Substitutions in a minibinder against a DUF718 domain-containing protein

The target is a DUF718 domain-containing protein from leotiomyceta.

Target sequence: MWSKPTNVQLPASPTASTEDPLSPTTQAKRRNPGRRYAQIVKLKPEHREEYKEVHAKVWPEVLAQIKACNIVDYSIFHDEESNILFASFKYVGYDYAGDMEKMRDNPKVREWWKMTDGWQQSLVPGAQSSEAGEPSWWKPVEEVFYYNPS

Starting binder: GSPLPPSLQEAVRQRLLERLREIRRRREEAAPDGEYEESEEEDAEERRIQMAMYELYNGNPAAALAVAQQ

Structure prediction before any mutation:
């Protein structure tokens, strides 16, 4: 079934907002509520210590680019038994592909990825590097539950 | 470049990791209440060591050895 595009392009179409506009506190500009992403990659066990030590102090240029690309709540978890690195984050921008391209265009991010890719093994067939972008180096995984009480 | 002999390569790796742990310990001692101000010199040293750990296995082990010996 095809529905009319309610895309993020400049909306000439009516906006189907689910927010209640009647309260004074809801008169603020509607914000992108965000989309959550989760992804996995293997960490080479012989490089566990290197990986953990560099993430104790990630380069400021890399952190700045992550923020500029509208990524919030970014965490990486490690399961030692399975050697899985599990990343999750929330994207609050409007052009994910464009923001990820900006990430890949940053030479400091590329330098960071060259280092960290070397300690990881992708779970995506044919993936070459984080810089290549496609196929993705980190494997996207499906969210099967979310709950945020407000 | 050519890989280092295996025992030297492991020694270099351990030395680089030890230096990163020392930097982290110093940072924690400097800000025991959680407030912390980073210096440009500390950041540059830390980045150099991080890159040396990568280079050890990725084409420039001689540079990694040189960093480990500093």
């Amino acid at each position: 079934m095809w529905s009319k595009p309610t895309n993020v392009q400049l909306p000439a179409s009516p906006t189907a907002s689910t927010e209640d506009p009647l309260s004074p506190t809801t008169q603020a500009k509607r914000r992108n509520p965000g989309r959550r992403y989760a992804q996995i990659v293997k960490l080479k066990p012989e490089h566990r210590e290197e990986y953990k030590e560099v993430h104790a102090k990630v380069w400021p240029e890399v952190l700045a680019q992550i923020k500029a690309c509208n990524i919030v709540d970014y965490s990486i978890f490690h399961d030692e038994e399975s050697n899985i690195l599990f990343a999750s984050f929330k994207y609050v921008g409007y052009d994910y592909a464009g923001d990820m391209e900006k990430m890949r265009d940053n030479p400091k991010v590329r330098e960071w990825w060259k280092m960290t890719d070397g300690w990881q093994q992708s779970l995506v067939p044919g993936a070459q590097s984080s810089e290549a972008g496609e196929p993705s180096w980190w494997k996207p995984v499906e969210e099967v539950f979310y709950y945020n009480p407000s | 470049g050519s890989p280092l002999p295996p025992s030297l390569q492991e020694a270099v790796r351990q030395r680089l990791l030890e230096r990163l742990r020392e930097i982290r310990r110093r940072r924690e001692e400097a800000a025991p209440d959680g407030e912390y101000e980073e210096s440009e010199e500390e950041d540059a040293e830390e980045r150099r060591i991080q890159m040396a750990m990568y280079e050890l296995y990725n084409g420039n082990p001689a540079a990694a050895l040189a960093v480990a010996q500093q």

Every structure and binding effect described here is computed rather than measured.

How does the starting binder respond to L to V at position 20 with M to G at position 53? Prediction: computed binding goes down, and the mutant cannot be placed reliably. Binder L20, in helix 1, only grazes target E53, while M53, in helix 2, rests against target E50 and W119. Glycine removes that side chain and favors helices poorly, but either substitution could be responsible.

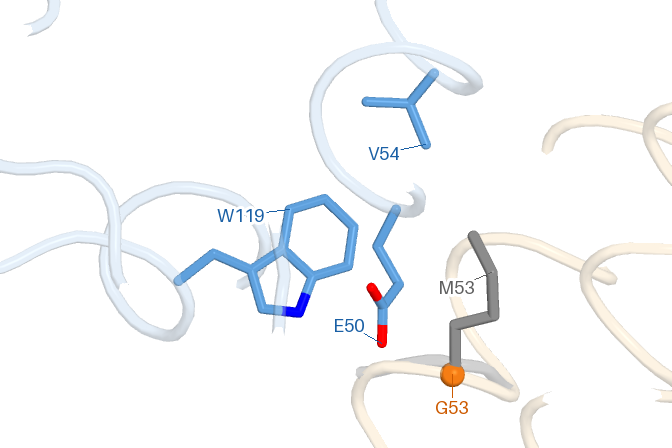
M to G at position 53, overlaid on the earlier pose, with the old side chain gray, the new residue orange and target E50, V54 and W119 blue. These views use one predicted model apiece and draw its polar contacts as dashes; a bond that most other predictions lack is treated as absent in the text.

What about R to Q at position 21 with Y to N at position 57? Prediction: the mutant is a poorer predicted binder, with an uncertain pose. Binder R21 forms a salt bridge with target E49, and Y57 lies against target H47. Losing the charge, the ring or both may explain the drop.

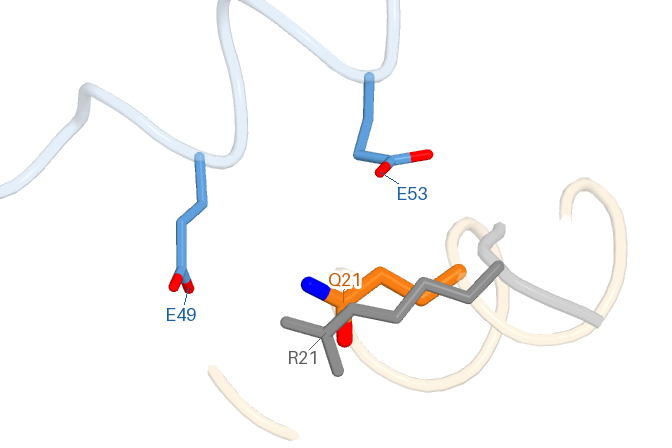
R to Q at position 21, near target E49 and E53.

What does L to P at position 17 do? Prediction: it is expected to reduce affinity, and no dependable pose emerges. Binder L17 leans on target E49 and E50. Proline lacks the backbone hydrogen that a helix needs and probably distorts helix 1.

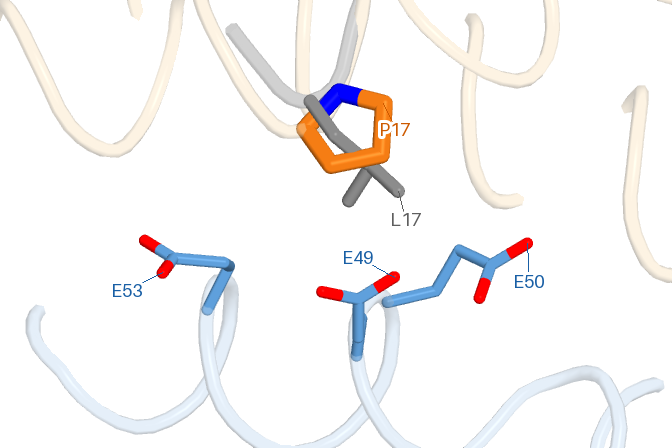
L to P at position 17, overlaid on the earlier pose beside target E49, E50 and E53.

How does E to Q at position 46 with M to L at position 53 compare? Prediction: this mutant is predicted to bind better and becomes the parent sequence. Both helix 2 positions keep their partners, Q46 touching target K57 and L53 touching target E50 and W119, while binder R13 loses its salt bridge to target E49. The contacts do not explain the gain, and neither substitution can be credited alone.

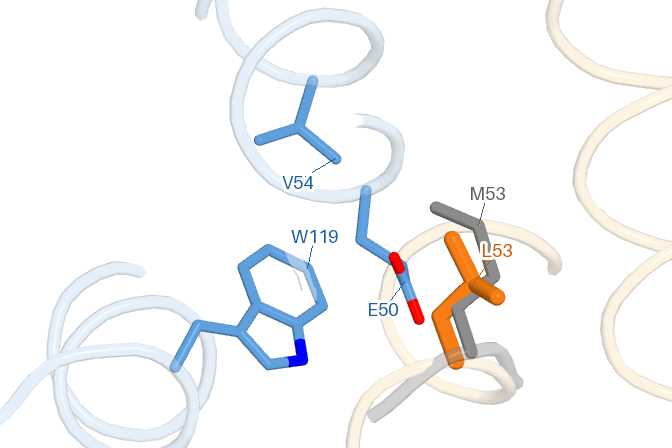
M to L at position 53, beside target E50, V54 and W119.

What follows from R to Y at position 13? Prediction: computed binding falls steeply, and the pose becomes unreliable. Binder R13, in helix 1, pairs with target E50. Tyrosine cannot form that salt bridge, which suggests that this acidic patch needs a positive partner.

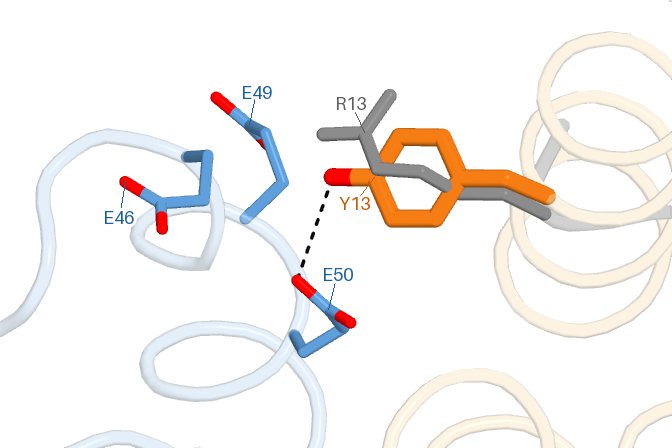
R to Y at position 13, near target E46, E49 and E50.

What happens with L to M at position 17 and R to N at position 24? Prediction: the mutant scores far below the parent sequence, without a trustworthy pose. Binder R24 bridges to target E53 and touches A56, whereas asparagine is short and neutral. That seems the harsher substitution, though methionine may also fit poorly against target E49 and E50.

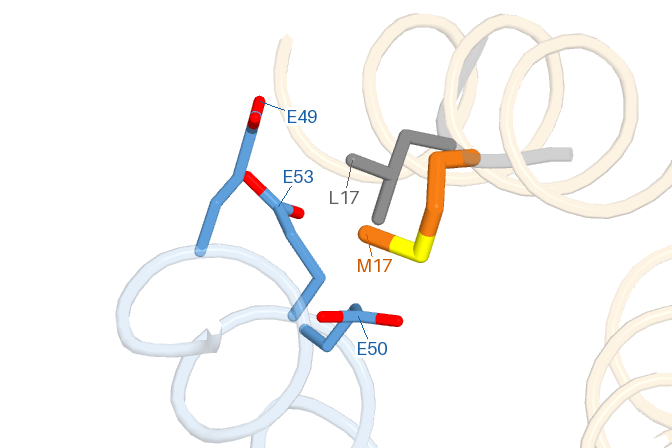
L to M at position 17, beside target E49, E50 and E53.

How does R to D at position 24 with Q to Y at position 50 fare? Prediction: it is predicted to bind much worse, and its placement is uncertain. Aspartate would face the like charge of target E53. Binder Q50, in helix 2, sits against target V54 and M115 and hydrogen-bonds to W59, where a tyrosine ring may be too bulky.

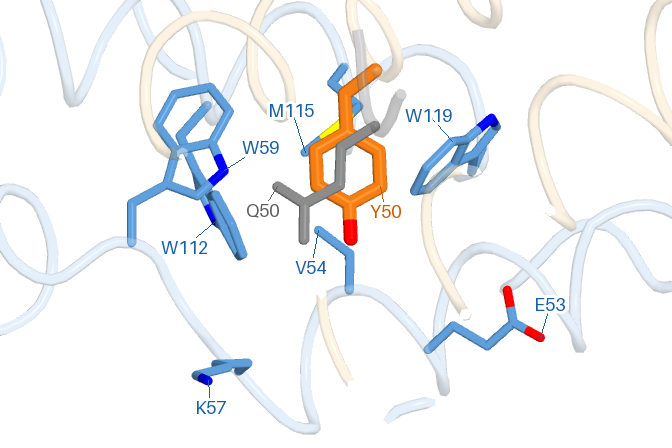
Q to Y at position 50, among target V54, W59, M115 and their neighbors.

And Q to K at position 50 with L to F at position 53? Prediction: the pair is expected to reduce affinity sharply, leaving no clear pose. Lysine would bring a charge among the largely nonpolar target V54, W59 and M115, and phenylalanine could crowd target E50 and W119. Their effects cannot be separated.

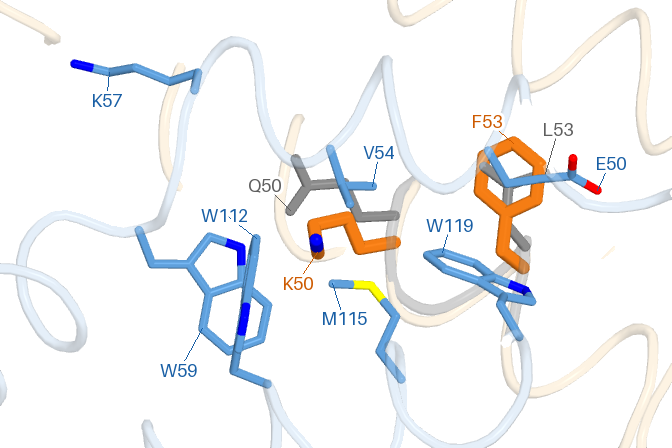
Q to K at position 50 and L to F at position 53, overlaid on the earlier pose near target E50, W59, M115 and W119.

What does Q to A at position 50 do? Prediction: computed binding goes up greatly, and the substitution joins the parent sequence. Alanine keeps only the contact with target M115, and binder L53 loses target W119. However, binder Q46 now hydrogen-bonds to target W59 and the backbone of K57, and binder D43 gains a salt bridge to that lysine. A small, helix-favoring residue probably lets helix 2 settle so that its neighbors can make these bonds.

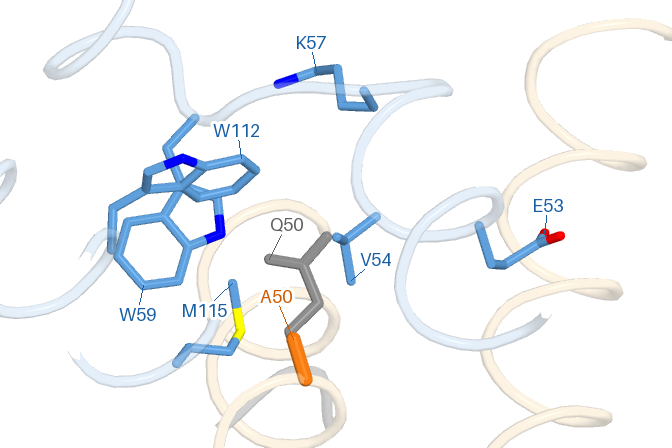
Q to A at position 50, near target V54, K57, W59 and M115.

What is the effect of E to P at position 38? Prediction: the mutant scores below the parent sequence. From the binder's loop, E38 forms a salt bridge with target K57. Proline still touches the lysine, so the missing charge is a likely cause, perhaps along with a stiffer loop.

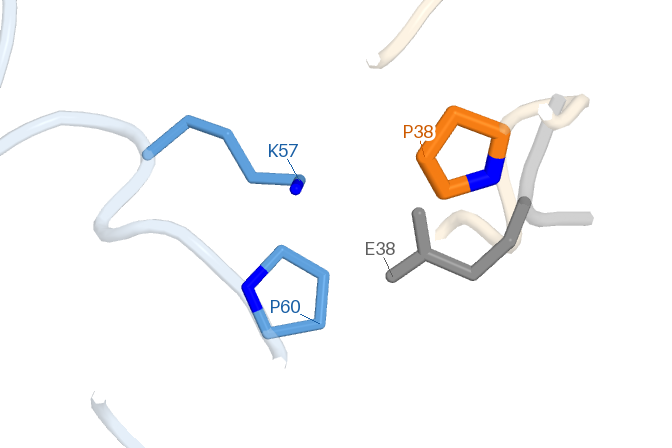
E to P at position 38, near target K57 and P60.

How does Q to L at position 46 compare? Prediction: it gives a much poorer predicted binder. Leucine cannot make glutamine's hydrogen bonds to target W59 and the K57 backbone, and only brushes K57. Binder E38 gains contact with that lysine, but this apparently cannot replace the amide's bonds.

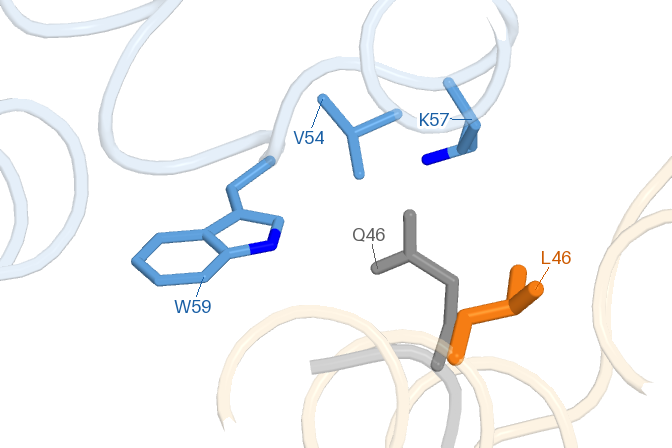
Q to L at position 46, beside target V54, K57 and W59.

What about I to M at position 23 with N to D at position 60? Prediction: the pair is expected to enhance affinity, and both enter the parent sequence. Neither position, in helix 1 and a loop respectively, touches the target consistently before or after. Binder E38 gains contact with target K57 and binder N58 with target G118, while binder A50 loses target M115. The benefit seems indirect, and its source is unresolved.

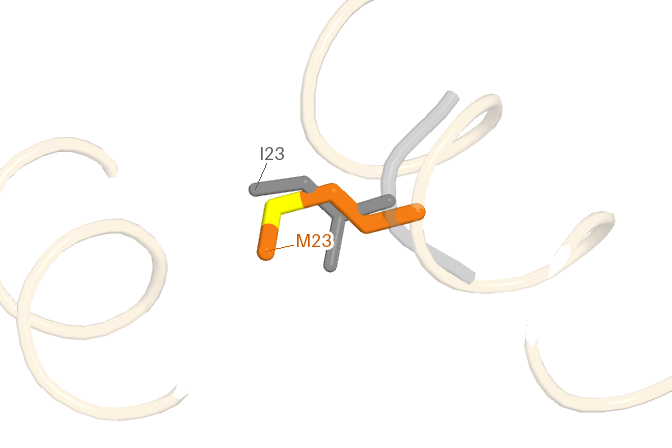
I to M at position 23, with no target residue close enough to draw.

What happens with A to G at position 31? Prediction: computed binding stays about the same, and the parent sequence is kept. Neither residue at this loop position makes lasting contact with the target.

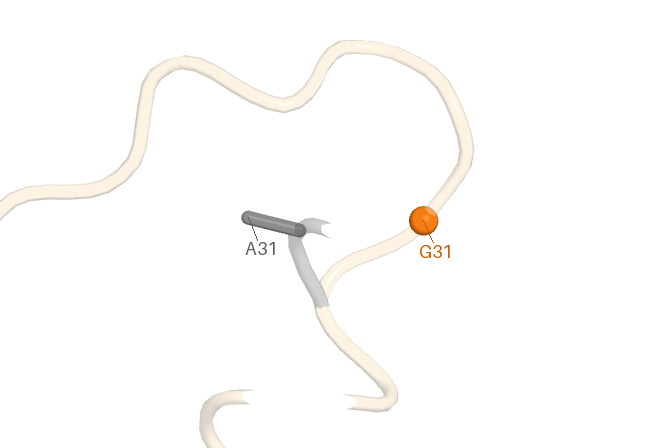
A to G at position 31, with the old binder overlaid on the new pose and no target residue nearby.

And S to L at position 2 with D to E at position 43? Prediction: the mutant scores about level with the parent sequence and is not adopted. Position 2 has no regular target partner. Binder E43 keeps aspartate's contact with target P60 but loses the salt bridge to K57, and binder R21 loses contact with target E53. That bridge may be dispensable while binder E38 also pairs with the lysine.

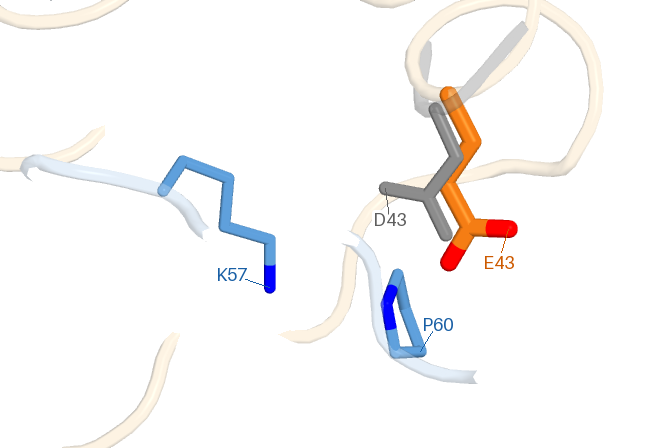
D to E at position 43, near target K57 and P60.

How does E to D at position 38 with L to K at position 53 fare? Prediction: it is predicted to bind far worse, with no reliable placement. The shorter aspartate may not reach target K57. Lysine might seem suited to target E50, but it replaces leucine's nonpolar contact there. Either could account for the loss.

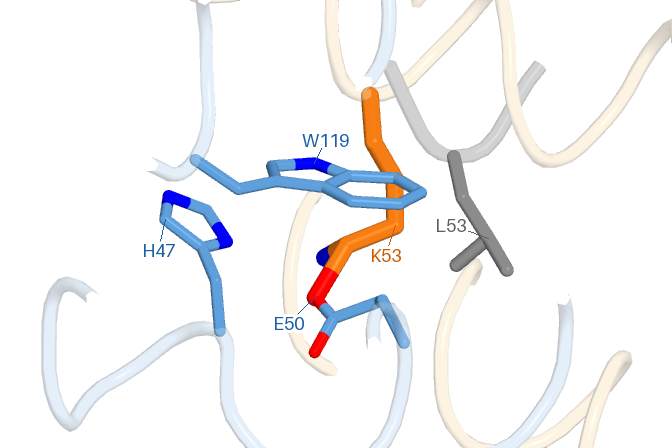
L to K at position 53, near target H47, E50 and W119.

What follows from M to A at position 51 with N to S at position 58? Prediction: computed binding drops markedly. Binder M51, in helix 2, spans target W59, E111 and M115, whereas alanine scarcely reaches M115. Serine loses target G118, although binder A50 regains target M115. The lost methionine surface is the likelier cause, but it is not tested alone.

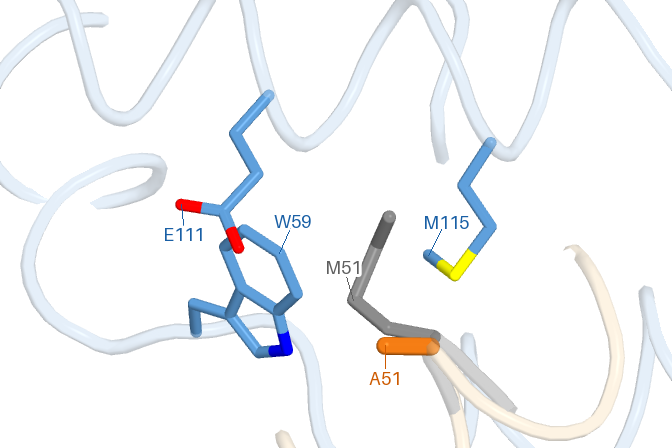
M to A at position 51, beside target W59, E111 and M115.

What does Y to F at position 54 do? Prediction: expected affinity is essentially unchanged, and tyrosine stays. Both rings lie from helix 2 against target K114, M115 and G118, so the hydroxyl appears to add little.

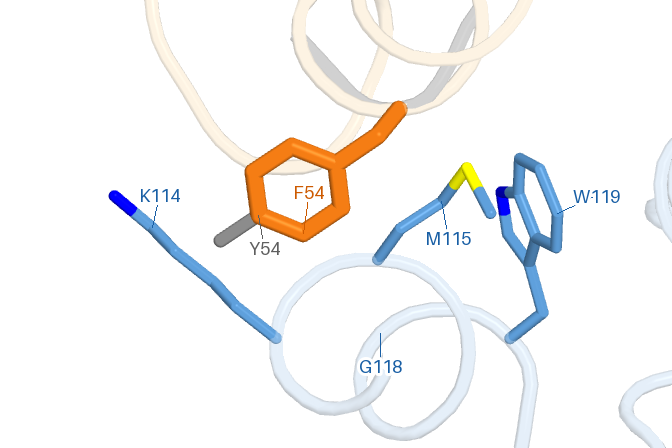
Y to F at position 54, beside target K114, M115, G118 and W119.

What is the effect of L to R at position 20? Prediction: the mutant scores far below the parent sequence. Arginine keeps leucine's contact with target E53, hydrogen-bonds to its backbone and reaches target V54. Yet binder R21 loses contact with target E53, and binder D43 with target P60. The longer, charged side chain may disturb the fit of both helices.

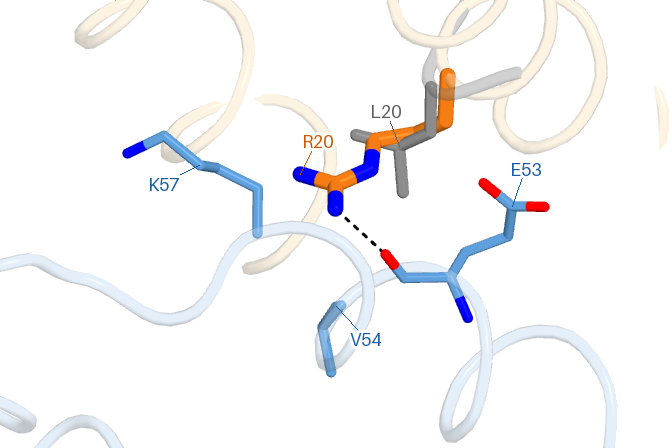
L to R at position 20, near target E53, V54 and K57.

How does R to H at position 21 with N to K at position 58 compare? Prediction: it is a far poorer predicted binder. Histidine hydrogen-bonds to target E53 but gives up the salt bridge to E49. Lysine still touches target G118 but brings its charge close to target K44. Binder Y54 also loses target G118, while R24 and A50 gain target A56 and M115, respectively. Both changes in charge could contribute.

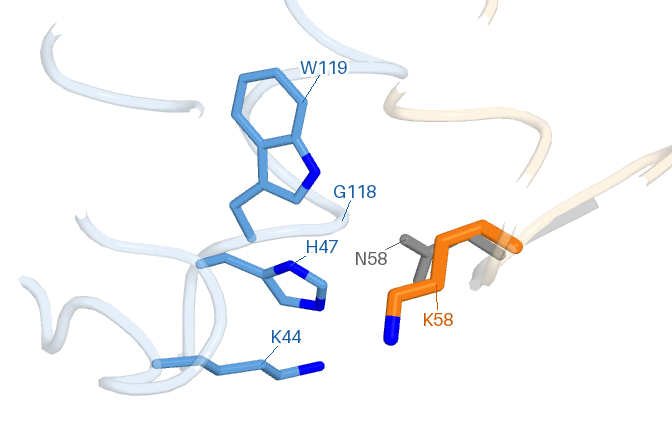
N to K at position 58, near target K44, H47, G118 and W119.

The best design carries I to M at position 23, E to Q at position 46, Q to A at position 50, M to L at position 53 and N to D at position 60. It is predicted to bind far better than the starting binder, with a confidently modelled interface.

Final binder: GSPLPPSLQEAVRQRLLERLREMRRRREEAAPDGEYEESEEEDAEQRRIAMALYELYNGDPAAALAVAQQ

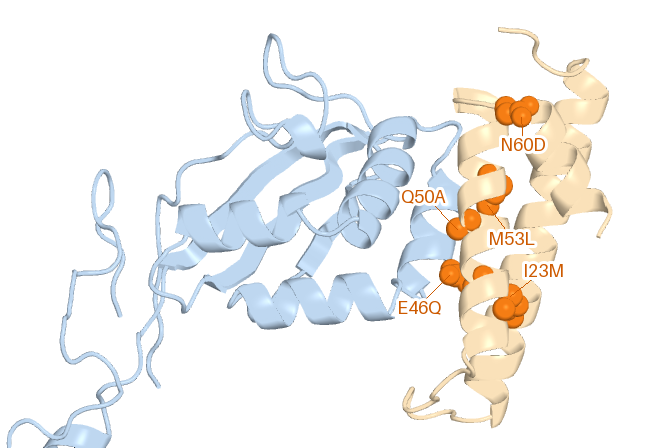
The final complex, with the target pale blue, the binder pale orange and side chains that differ from the start as orange spheres.

On helix 1, the predictions favor arginines at binder positions 13, 21 and 24, facing target E49, E50 and E53, with leucines at 17 and 20. Around target K57 and W59, they favor glutamate at binder position 38, a hydrogen-bonding glutamine at 46 and a small alanine at 50. Further along helix 2, they favor methionine at 51 and an aromatic ring at 54 against target M115 and its neighbors, and leucine at 53 against target E50. Support for positions 21, 24, 51 and 53 comes only from paired substitutions.

The predictions disfavor proline at binder position 17 or 38, tyrosine at 13, arginine at 20 and leucine at 46. More tentatively, they argue against bulk or charge at position 50, an acid facing target E53 and a positive charge near target K44.